# Reading a minibinder interface on an archaeal MIP18 family-like protein

The target is a MIP18 family-like domain-containing protein from Archaea, possibly just one domain of it.

Target sequence: MSGGAMSEKKRRASLLQVASLLKAWPEPHGQNELNIKAVDLNDGLLRIAIEPSRSQCPCCLLDLAYLRTKLAKKKGIDNVHIEVMGVPAANRWTKSLNR

Starting binder sequence: SAAEERELLDSGVEFYDRLERAIRRNGSLSPQEREALDIHYEQLAPLLRRNDVPSEHKFRLYDIYEDFRRGRQGGRAEEFREVIREIRRR

Predicted structure:
């Protein structure tokens, strides 16, 4: 985001679009919503913390990478950081996703 | 744990099928697919250290992993499933 502050109305609109996309996004195996632990949008940087439902699923990582690209295209979003938590290798997944 | 191992192996079968399709479609794995493969193989380390798993199966798992990492085709996802099935027999 540039040095000018977004209006609160625009920020709120972007967050609503994000919430809509996340609610509609199939968990990698298509049965549950993503387990979102935190969401934050500041100066165009969207931060999301996710605890995957399966602890050791490489396909889930790849699907999250695709989600990141879709979120980054939303109006008002300049960059996306997805933090993976609560699973083995969470730190490696987080690094890989945000590279 | 046994439940975590079972989940890892089941997820691995699905993952190798996906990687095989990716190689067929794109000619090679993307950097992110390759990293996911490396992470998964690393997570197999406890299985590879078990004395009740025949060395033949351990070598096959390594050979399959290396082929996928290099982008080679040849039905190795089905071979991964076969090896996992054999390992699960008592």
């Amino acid at each position: 985001m540039s040095g000018g502050a977004m209006s609160e109305k625009k920020r709120r609109a972007s967050l609503l679009q994000v919430a809509s996309l996340l609610k509609a996004w199939p968990e990698p195996h298509g049965q549950n919503e993503l387990n979102i632990k935190a969401v934050d949008l500041n100066d165009g940087l969207l931060r999301i913390a996710i605890e995957p439902s399966r602890s050791q699923c490489p396909c889930c990582l790849l699907d999250l990478a695709y989600l990141r690209t879709k979120l980054a295209k939303k109006k008002g979003i300049d960059n996306v950081h997805i933090e993976v938590m609560g699973v083995p290798a969470a730190n490696r997944w987080t690094k890989s996703l945000n590279r | 744990s046994a439940a975590e191992e079972r989940e890892l192996l089941d997820s691995g079968v699905e993952f190798y099928d996906r990687l095989e399709r990716a190689i067929r479609r794109n000619g090679s794995l993307s950097p992110q697919e390759r990293e996911a493969l490396d992470i998964h193989y690393e997570q197999l380390a406890p299985l590879l250290r078990r004395n009740d798993v025949p060395s033949e199966h351990k070598f096959r798992l390594y050979d399959i992993y290396e082929d996928f990492r290099r982008g080679r085709q040849g039905g190795r996802a089905e071979e991964f499933r076969e090896v996992i099935r054999e390992i699960r027999r008592r």

All structures and outcomes here reflect how a structure prediction model sees the interface, and none comes from an experiment.

## Around the target's Trp93 and Cys59, and binder helix 4

Trial 1 makes the mutation I39D in the starting design, which is the first parent. Ile39, on binder helix 2, packs against the target's Arg92 and Trp93. The variant is far less likely to bind, by the model, and has no reliable placement on the target. Aspartate might seem a good partner for arginine, but it probably cannot replace the nonpolar surface that isoleucine offers the tryptophan ring and the arginine's carbon chain.

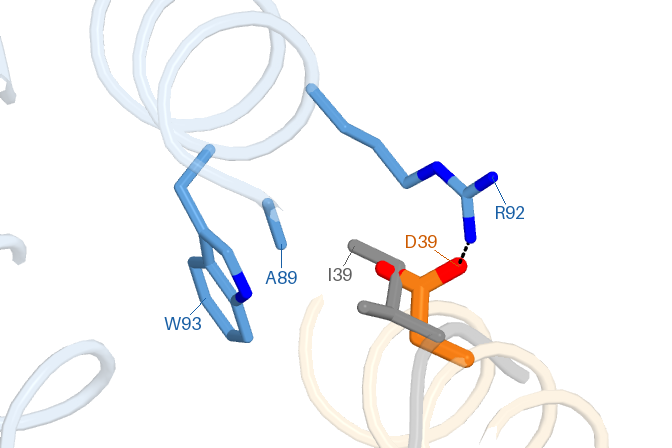
I39D beside the target's Ala89, Arg92 and Trp93, with the old side chain in gray, the new one in orange and target residues in blue. Throughout, dashed lines are the polar contacts of just the one model drawn; a bond that most other predictions lack is treated as absent in the text.

Trial 2 reverses a charge on binder helix 1 with R18E. Arg18 lies against the target's Cys59 and Leu62, hydrogen bonds to the Cys59 backbone and forms a salt bridge with Asp63. The mutation is predicted to destabilize the complex, and the binder's position becomes uncertain. Glutamate likely offers less packing surface while bringing a negative charge toward the target's Asp63.

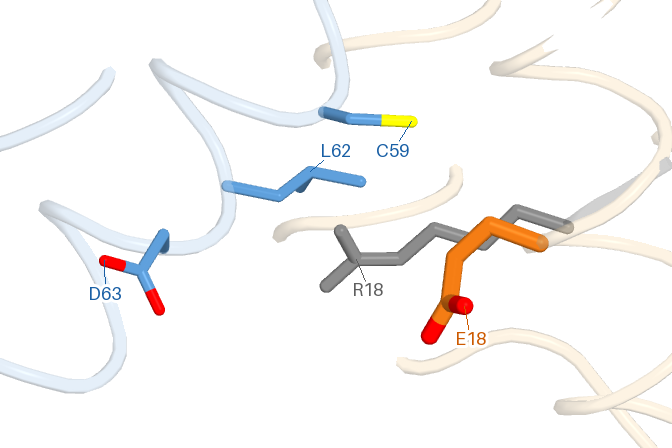
R18E with the target's Cys59, Leu62 and Asp63.

Trial 3 tests another reversal, R85E, on binder helix 4, where Arg85 has no lasting contact with the target. Predicted binding is essentially unchanged. Glu85 also stays clear of the target, which probably explains the tolerance. The binder's Ala36 stops packing on the target's Trp93, with no evident cost.

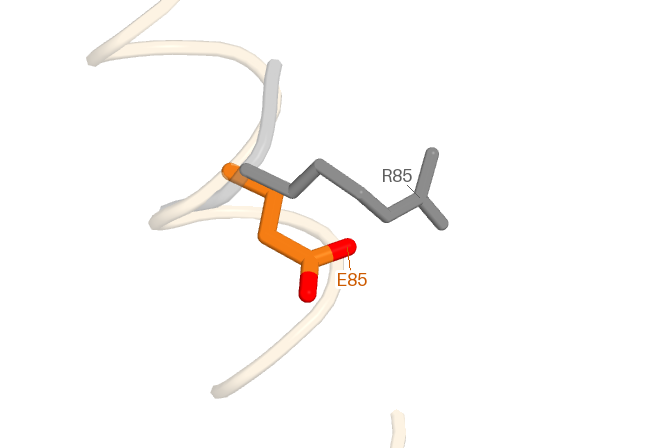
R85E, with no target residue near enough to draw.

In trial 4, F15M replaces a ring on binder helix 1 that rests on the target's Pro58 and Cys59. The variant underperforms in silico, and no dependable docking arrangement emerges. Methionine is hydrophobic too, so the difficulty may be shape: its flexible, unbranched chain could fit this surface less firmly.

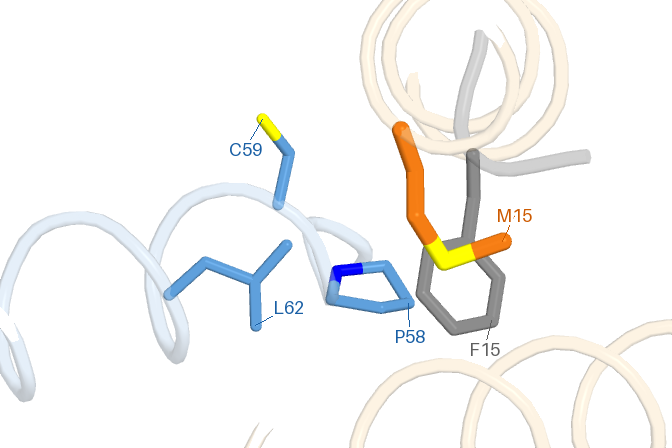
F15M near the target's Pro58, Cys59 and Leu62.

Trial 5 changes the neighboring binder residue with E14V. Glu14 packs against the target's Cys59. By the model, the variant is about as likely to bind as the parent. Val14 only grazes Cys59, and the binder's Ala36 loses contact with the target's Trp93. The glutamate's charge and packing appear to contribute little.

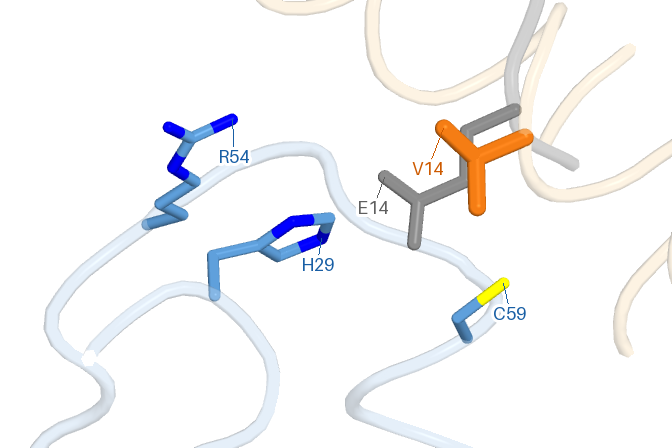
E14V alongside the target's His29, Arg54 and Cys59.

## Binder positions 32, 14 and 43

Trial 6 trims a side chain near the start of binder helix 2 with Q32A. Gln32 hydrogen bonds to the backbone of the target's Ser96. The variant is predicted to bind worse, and the model cannot place it with confidence. Alanine removes both the hydrogen-bonding group and most of the side chain's bulk, so this trial alone cannot tell us which matters.

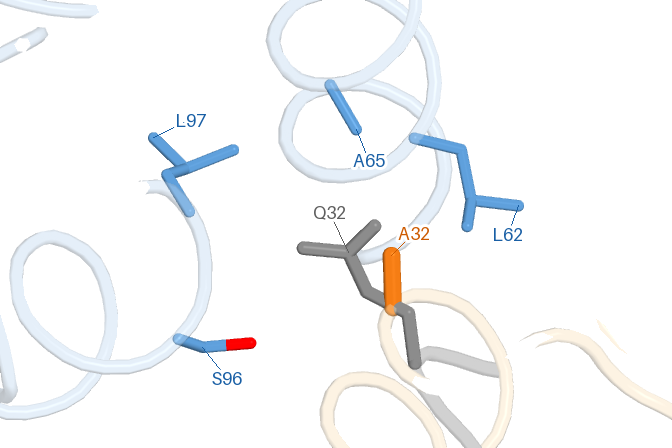
Q32A among the target's Leu62, Ala65, Ser96 and Leu97.

Trial 7 replaces the same glutamine, the partner of the target's Ser96 backbone, through Q32T. In silico, it performs on a par with the parent. Thr32 lightly brushes the target's Leu61, Leu62, Ala65 and Ser96, while the binder's Glu4 loses its backbone hydrogen bond to the target's Gln56. The bond to Ser96 therefore seems dispensable, perhaps provided the side chain is large enough to reach this mostly nonpolar patch.

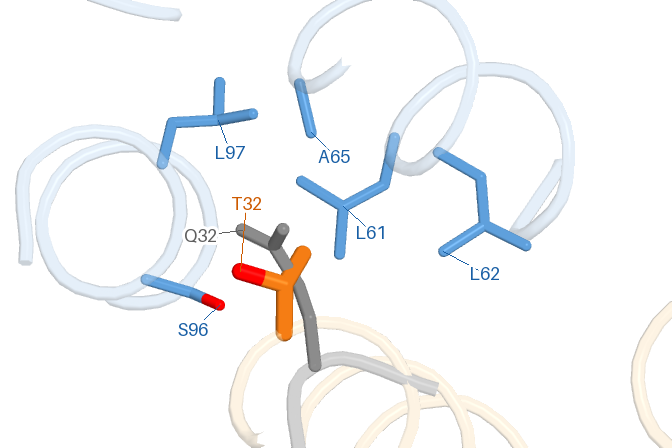
Q32T with the target's Leu61, Leu62, Ala65, Ser96 and Leu97.

Trial 8, E14I, puts isoleucine where the binder's Glu14 meets the target's Cys59. The predicted stability of the complex holds steady. Like valine, Ile14 only skims Cys59, so its hydrophobic surface probably goes unused. Elsewhere in the binder, Gln32 gains packing on the target's Leu62, Arg18 loses its hydrogen bond to the target's Cys59 backbone, and Ala36 leaves the target's Trp93.

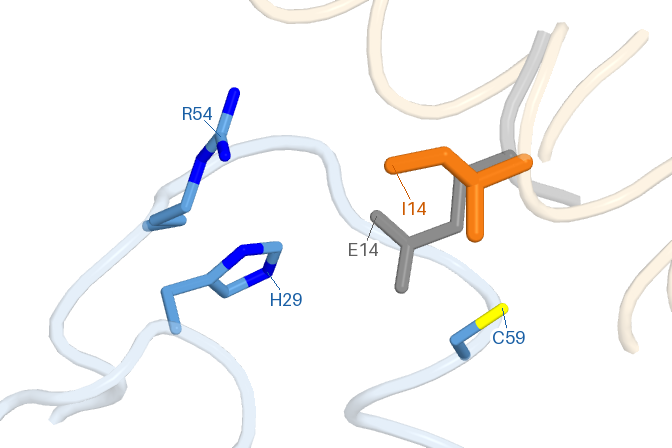
E14I next to the target's His29, Arg54 and Cys59.

Trial 9 introduces Q43E farther along binder helix 2, where Gln43 packs on the target's Gln56. The variant is predicted to bind neither better nor worse. Glu43 makes only faint contact with the target's Gln56 and Ala89, suggesting a peripheral role. The binder's Gln32 now packs on the target's Leu62 and Ala65, while binder Ala36 and Ile39 both lose target Trp93, and binder Glu4 loses its bond to target Gln56.

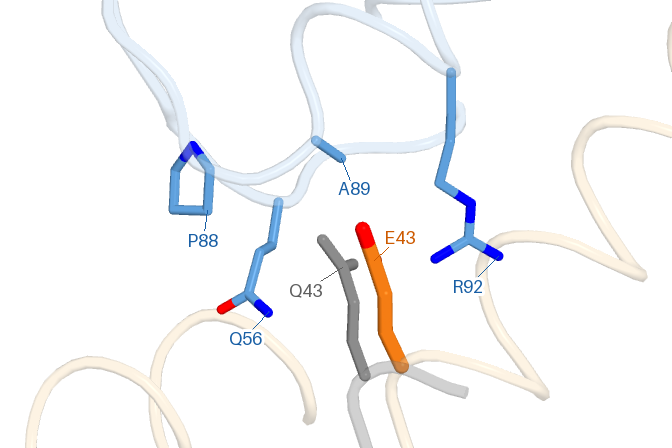
Q43E near the target's Gln56, Pro88, Ala89 and Arg92.

Trial 10 tries E14W, exchanging the binder glutamate that packs on the target's Cys59 for tryptophan. By the model, this variant is less likely to bind. Trp14 has only marginal contact with Cys59, and the bond between binder Glu4 and target Gln56 disappears. These contacts do not explain the result, since similar changes were harmless in other trials. The large ring may simply be awkward to accommodate.

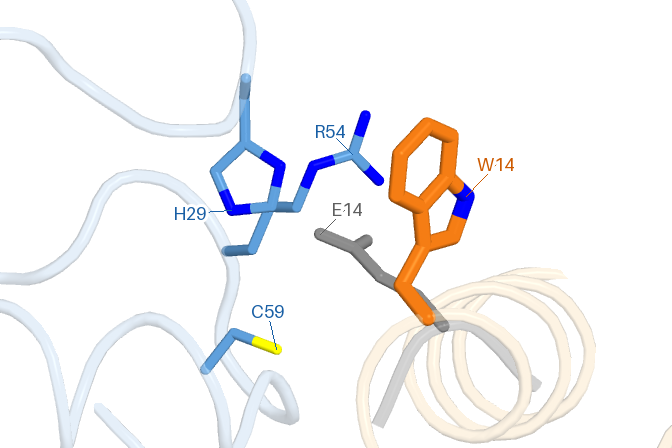
E14W with the target's His29, Arg54 and Cys59.

## The face of binder helix 1, and position 39

Trial 11 makes the mutation S11Y. The binder's Ser11 hydrogen bonds to the backbone of the target's Gln56. The variant matches the parent in silico. Tyr11 hydrogen bonds to the target's Arg54 and packs against Arg54, Gln56 and Cys57. This loop evidently has room for a ring, but the new contacts may only make up for the one they replace.

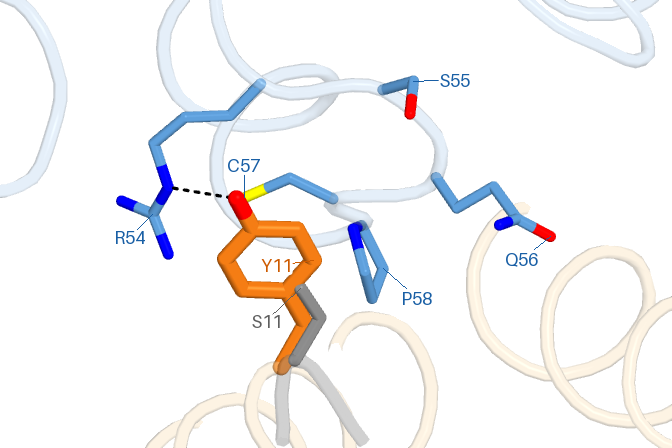
S11Y against the target's Arg54, Ser55, Gln56, Cys57 and Pro58.

Trial 12 returns to the binder's Ile39, which packs on the target's Arg92 and Trp93, with I39E. The mutation is predicted to destabilize the complex severely, leaving no well-defined binding mode. Glutamate reaches farther than aspartate yet also fares badly, which suggests that the problem is a charged group in a place suited to nonpolar packing.

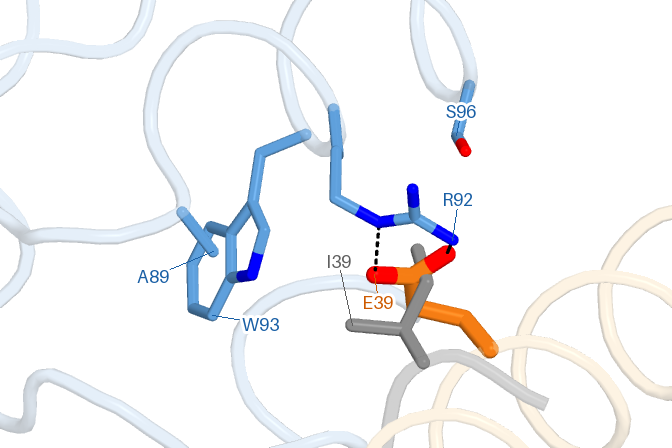
I39E beside the target's Ala89, Arg92, Trp93 and Ser96.

Trial 13 is R18F, replacing the binder arginine that packs on the target's Cys59 and Leu62 and bonds to Asp63 and the Cys59 backbone. The predicted likelihood of binding hardly moves. Phe18 keeps the packing without either polar interaction. Binder Glu7 gains packing on target Gln56 as binder Glu4 loses its bond there. Taken with R18E, this suggests that the salt bridge is optional if the side chain covers Cys59 and Leu62 and does not repel Asp63.

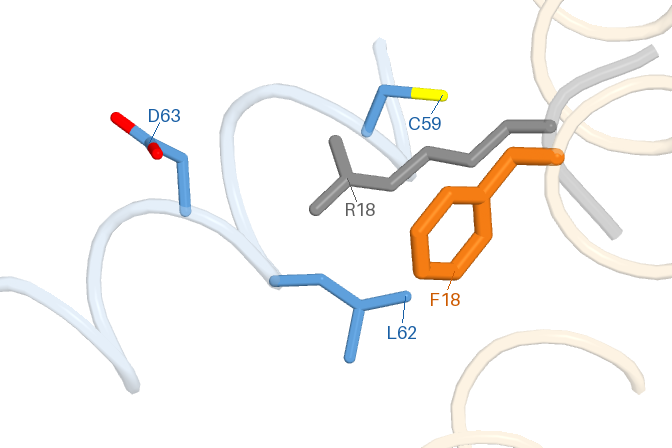
R18F with the target's Cys59, Leu62 and Asp63.

In trial 14, F15L swaps leucine for the binder ring that sits on the target's Pro58 and Cys59. The variant is predicted to bind about as well as the parent. Leu15 keeps both contacts, although binder Glu4 loses its bond to target Gln56, and binder Ala36 and Ile39 slip off target Trp93. An aromatic ring seems unnecessary. Branched leucine may supply a compact packing surface that methionine lacks.

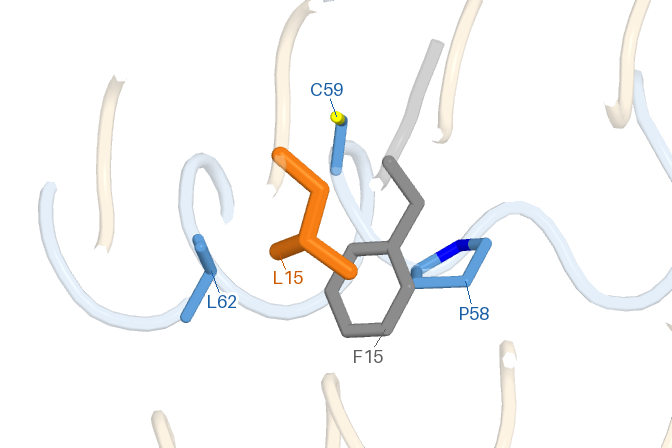
F15L near the target's Pro58, Cys59 and Leu62.

Trial 15, E14Q, removes the charge from the binder's Glu14, which leans on the target's Cys59, while keeping its size. In silico, there is no appreciable difference. Gln14 just reaches the target's His29 and Cys59, and binder Ala36 again loses target Trp93. Position 14 looks like an edge site that accepts moderately sized residues, polar or not.

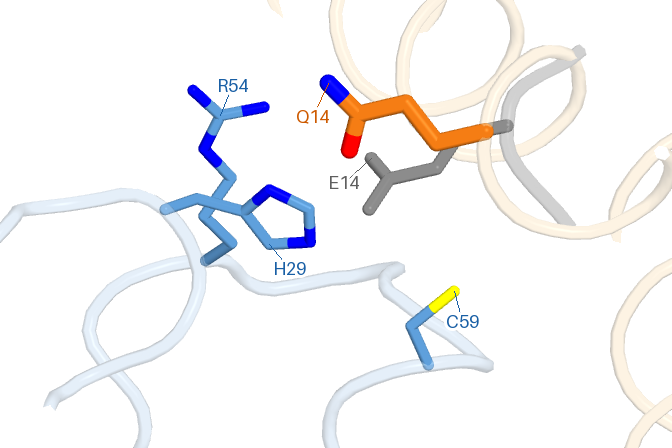
E14Q alongside the target's His29, Arg54 and Cys59.

Trial 16 applies S11E to the binder serine that hydrogen bonds to the target's Gln56 backbone. The complex is predicted to be about as stable as before. Glu11 forms a salt bridge with the target's Arg54 and packs on Gln56 and Cys57. Binder Glu7 picks up a bond to the target's Gln56 backbone, while binder Gln32 loses its bond to target Ser96. As with tyrosine, the loop seems to trade one set of contacts for another at little gain.

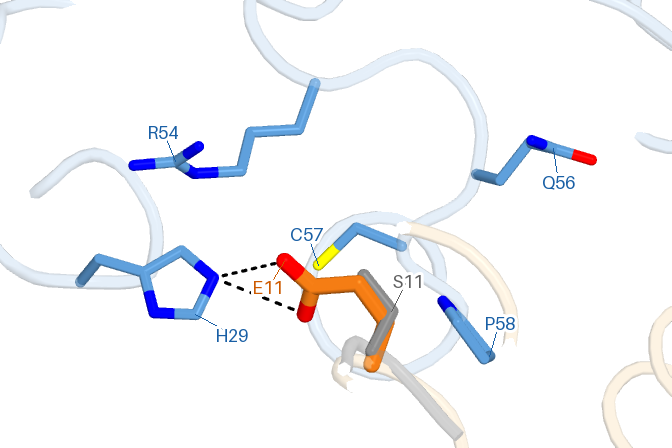
S11E with the target's His29, Arg54, Gln56, Cys57 and Pro58.

Trial 17 uses I39P to place proline where the binder's isoleucine packs on the target's Arg92 and Trp93. The variant underperforms by a wide margin in silico, with no trustworthy fit to the target. Proline is uncharged, but it probably gives up much of the same packing. It also lacks a backbone amide hydrogen and may distort helix 2.

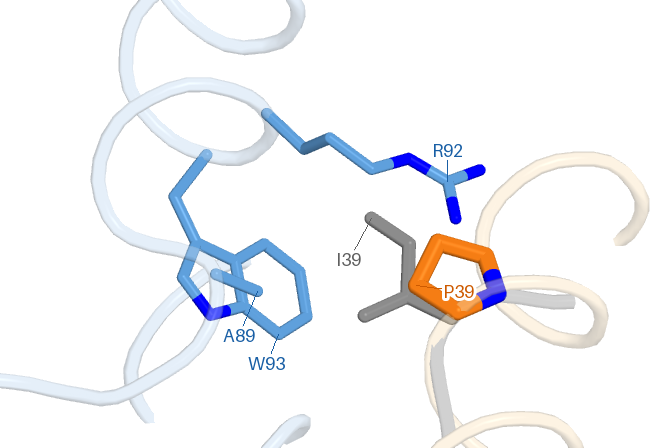
I39P, laid onto the parent's pose, with the target's Ala89, Arg92 and Trp93.

## The start of binder helix 2

Trial 18 makes the mutation Q32I, replacing the binder glutamine that hydrogen bonds to the target's Ser96 backbone. The variant is predicted to bind better and becomes the new parent. Ile32 packs on the target's Leu61, Leu62 and Ser96. The gain comes even though binder Glu4, Arg18 and Ala36 lose, respectively, the bond to target Gln56, the bond to target Cys59 and the packing on target Trp93. The series from alanine through threonine to isoleucine suggests that this patch rewards fuller nonpolar contact.

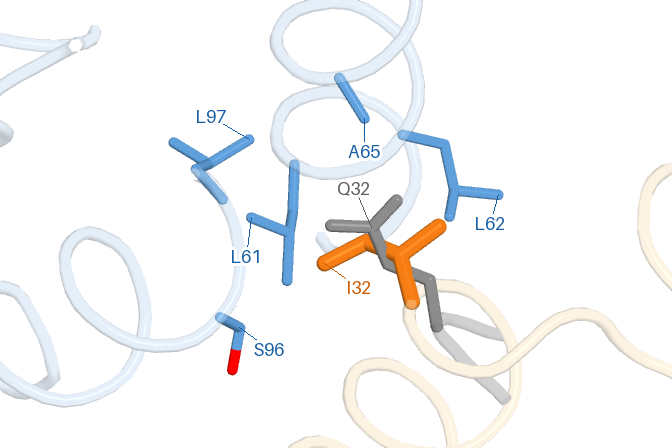
Q32I among the target's Leu61, Leu62, Ala65, Ser96 and Leu97.

Trial 19 adds P31R to the parent carrying Q32I. The binder's Pro31 has no persistent contact with the target. By the model, the variant is more likely to bind, and the mutation is kept. Arg31 hydrogen bonds to the backbones of the target's Ser96 and Arg99 and packs against Arg99, despite their shared positive charge.

Nearby, the binder's Glu35 switches its salt bridge from the target's Arg92 to Arg99, which may soften that repulsion. Binder Glu4 regains its bond to target Gln56, and binder Ile32 loses contact with target Leu61. The benefit plausibly comes from extending the interface to the end of the target chain.

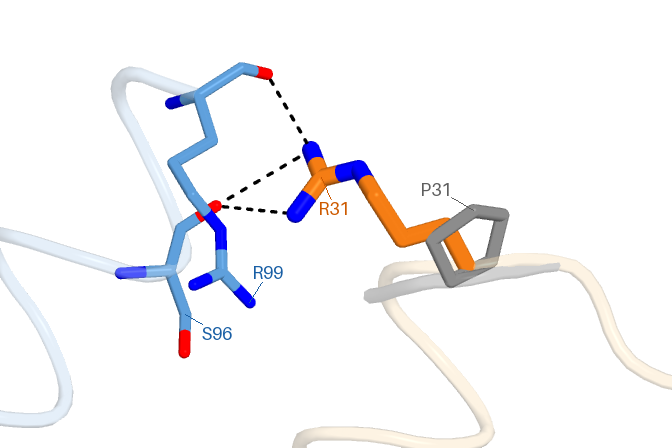
P31R with the target's Ser96 and Arg99.

## What the target wants from a binder

The best design overall carries Q32I and P31R. It far outperforms the starting design in silico, and its interface is predicted with confidence.

Final binder sequence: SAAEERELLDSGVEFYDRLERAIRRNGSLSRIEREALDIHYEQLAPLLRRNDVPSEHKFRLYDIYEDFRRGRQGGRAEEFREVIREIRRR

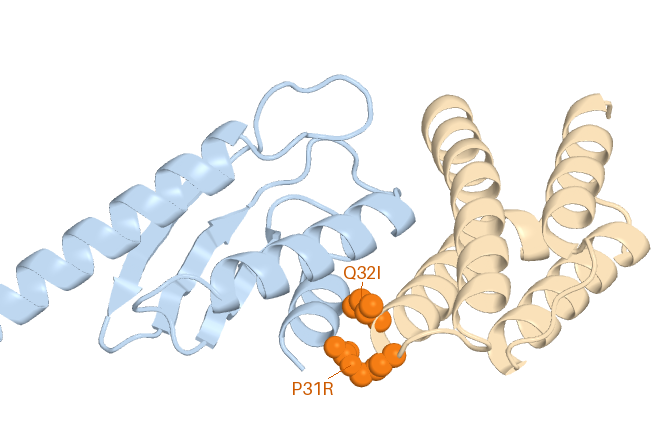
The final complex, with the target in pale blue, the binder in pale orange and the side chains changed by Q32I and P31R as orange spheres.

The predictions favor nonpolar packing from both binder helices 1 and 2. On helix 1, position 15 suits phenylalanine or leucine against the target's Pro58 and Cys59. Position 18 suits a large side chain covering the target's Cys59 and Leu62, either arginine or phenylalanine. On helix 2, isoleucine is favored at position 32, where it finally meets the target's Leu62, Ala65 and Ser96. It is also favored at position 39 beside the target's Arg92, although no other large hydrophobic residue was tried there.

Around this packing, the predictions favor arginine at binder position 31, reaching the target's backbone at Ser96 and Arg99. Binder Glu7, Glu35 and Glu42 form salt bridges with the target's Arg54, Arg99 and Arg92, respectively, but their importance is untested. Binder positions 11, 14, 43 and 85 allow some freedom, and extra contacts at position 11 bring no predicted gain.

Above all, the predictions argue against an acidic residue or proline at binder position 39. They also disfavor glutamate at 18, methionine at 15, tryptophan at 14 and shortening position 32 to alanine.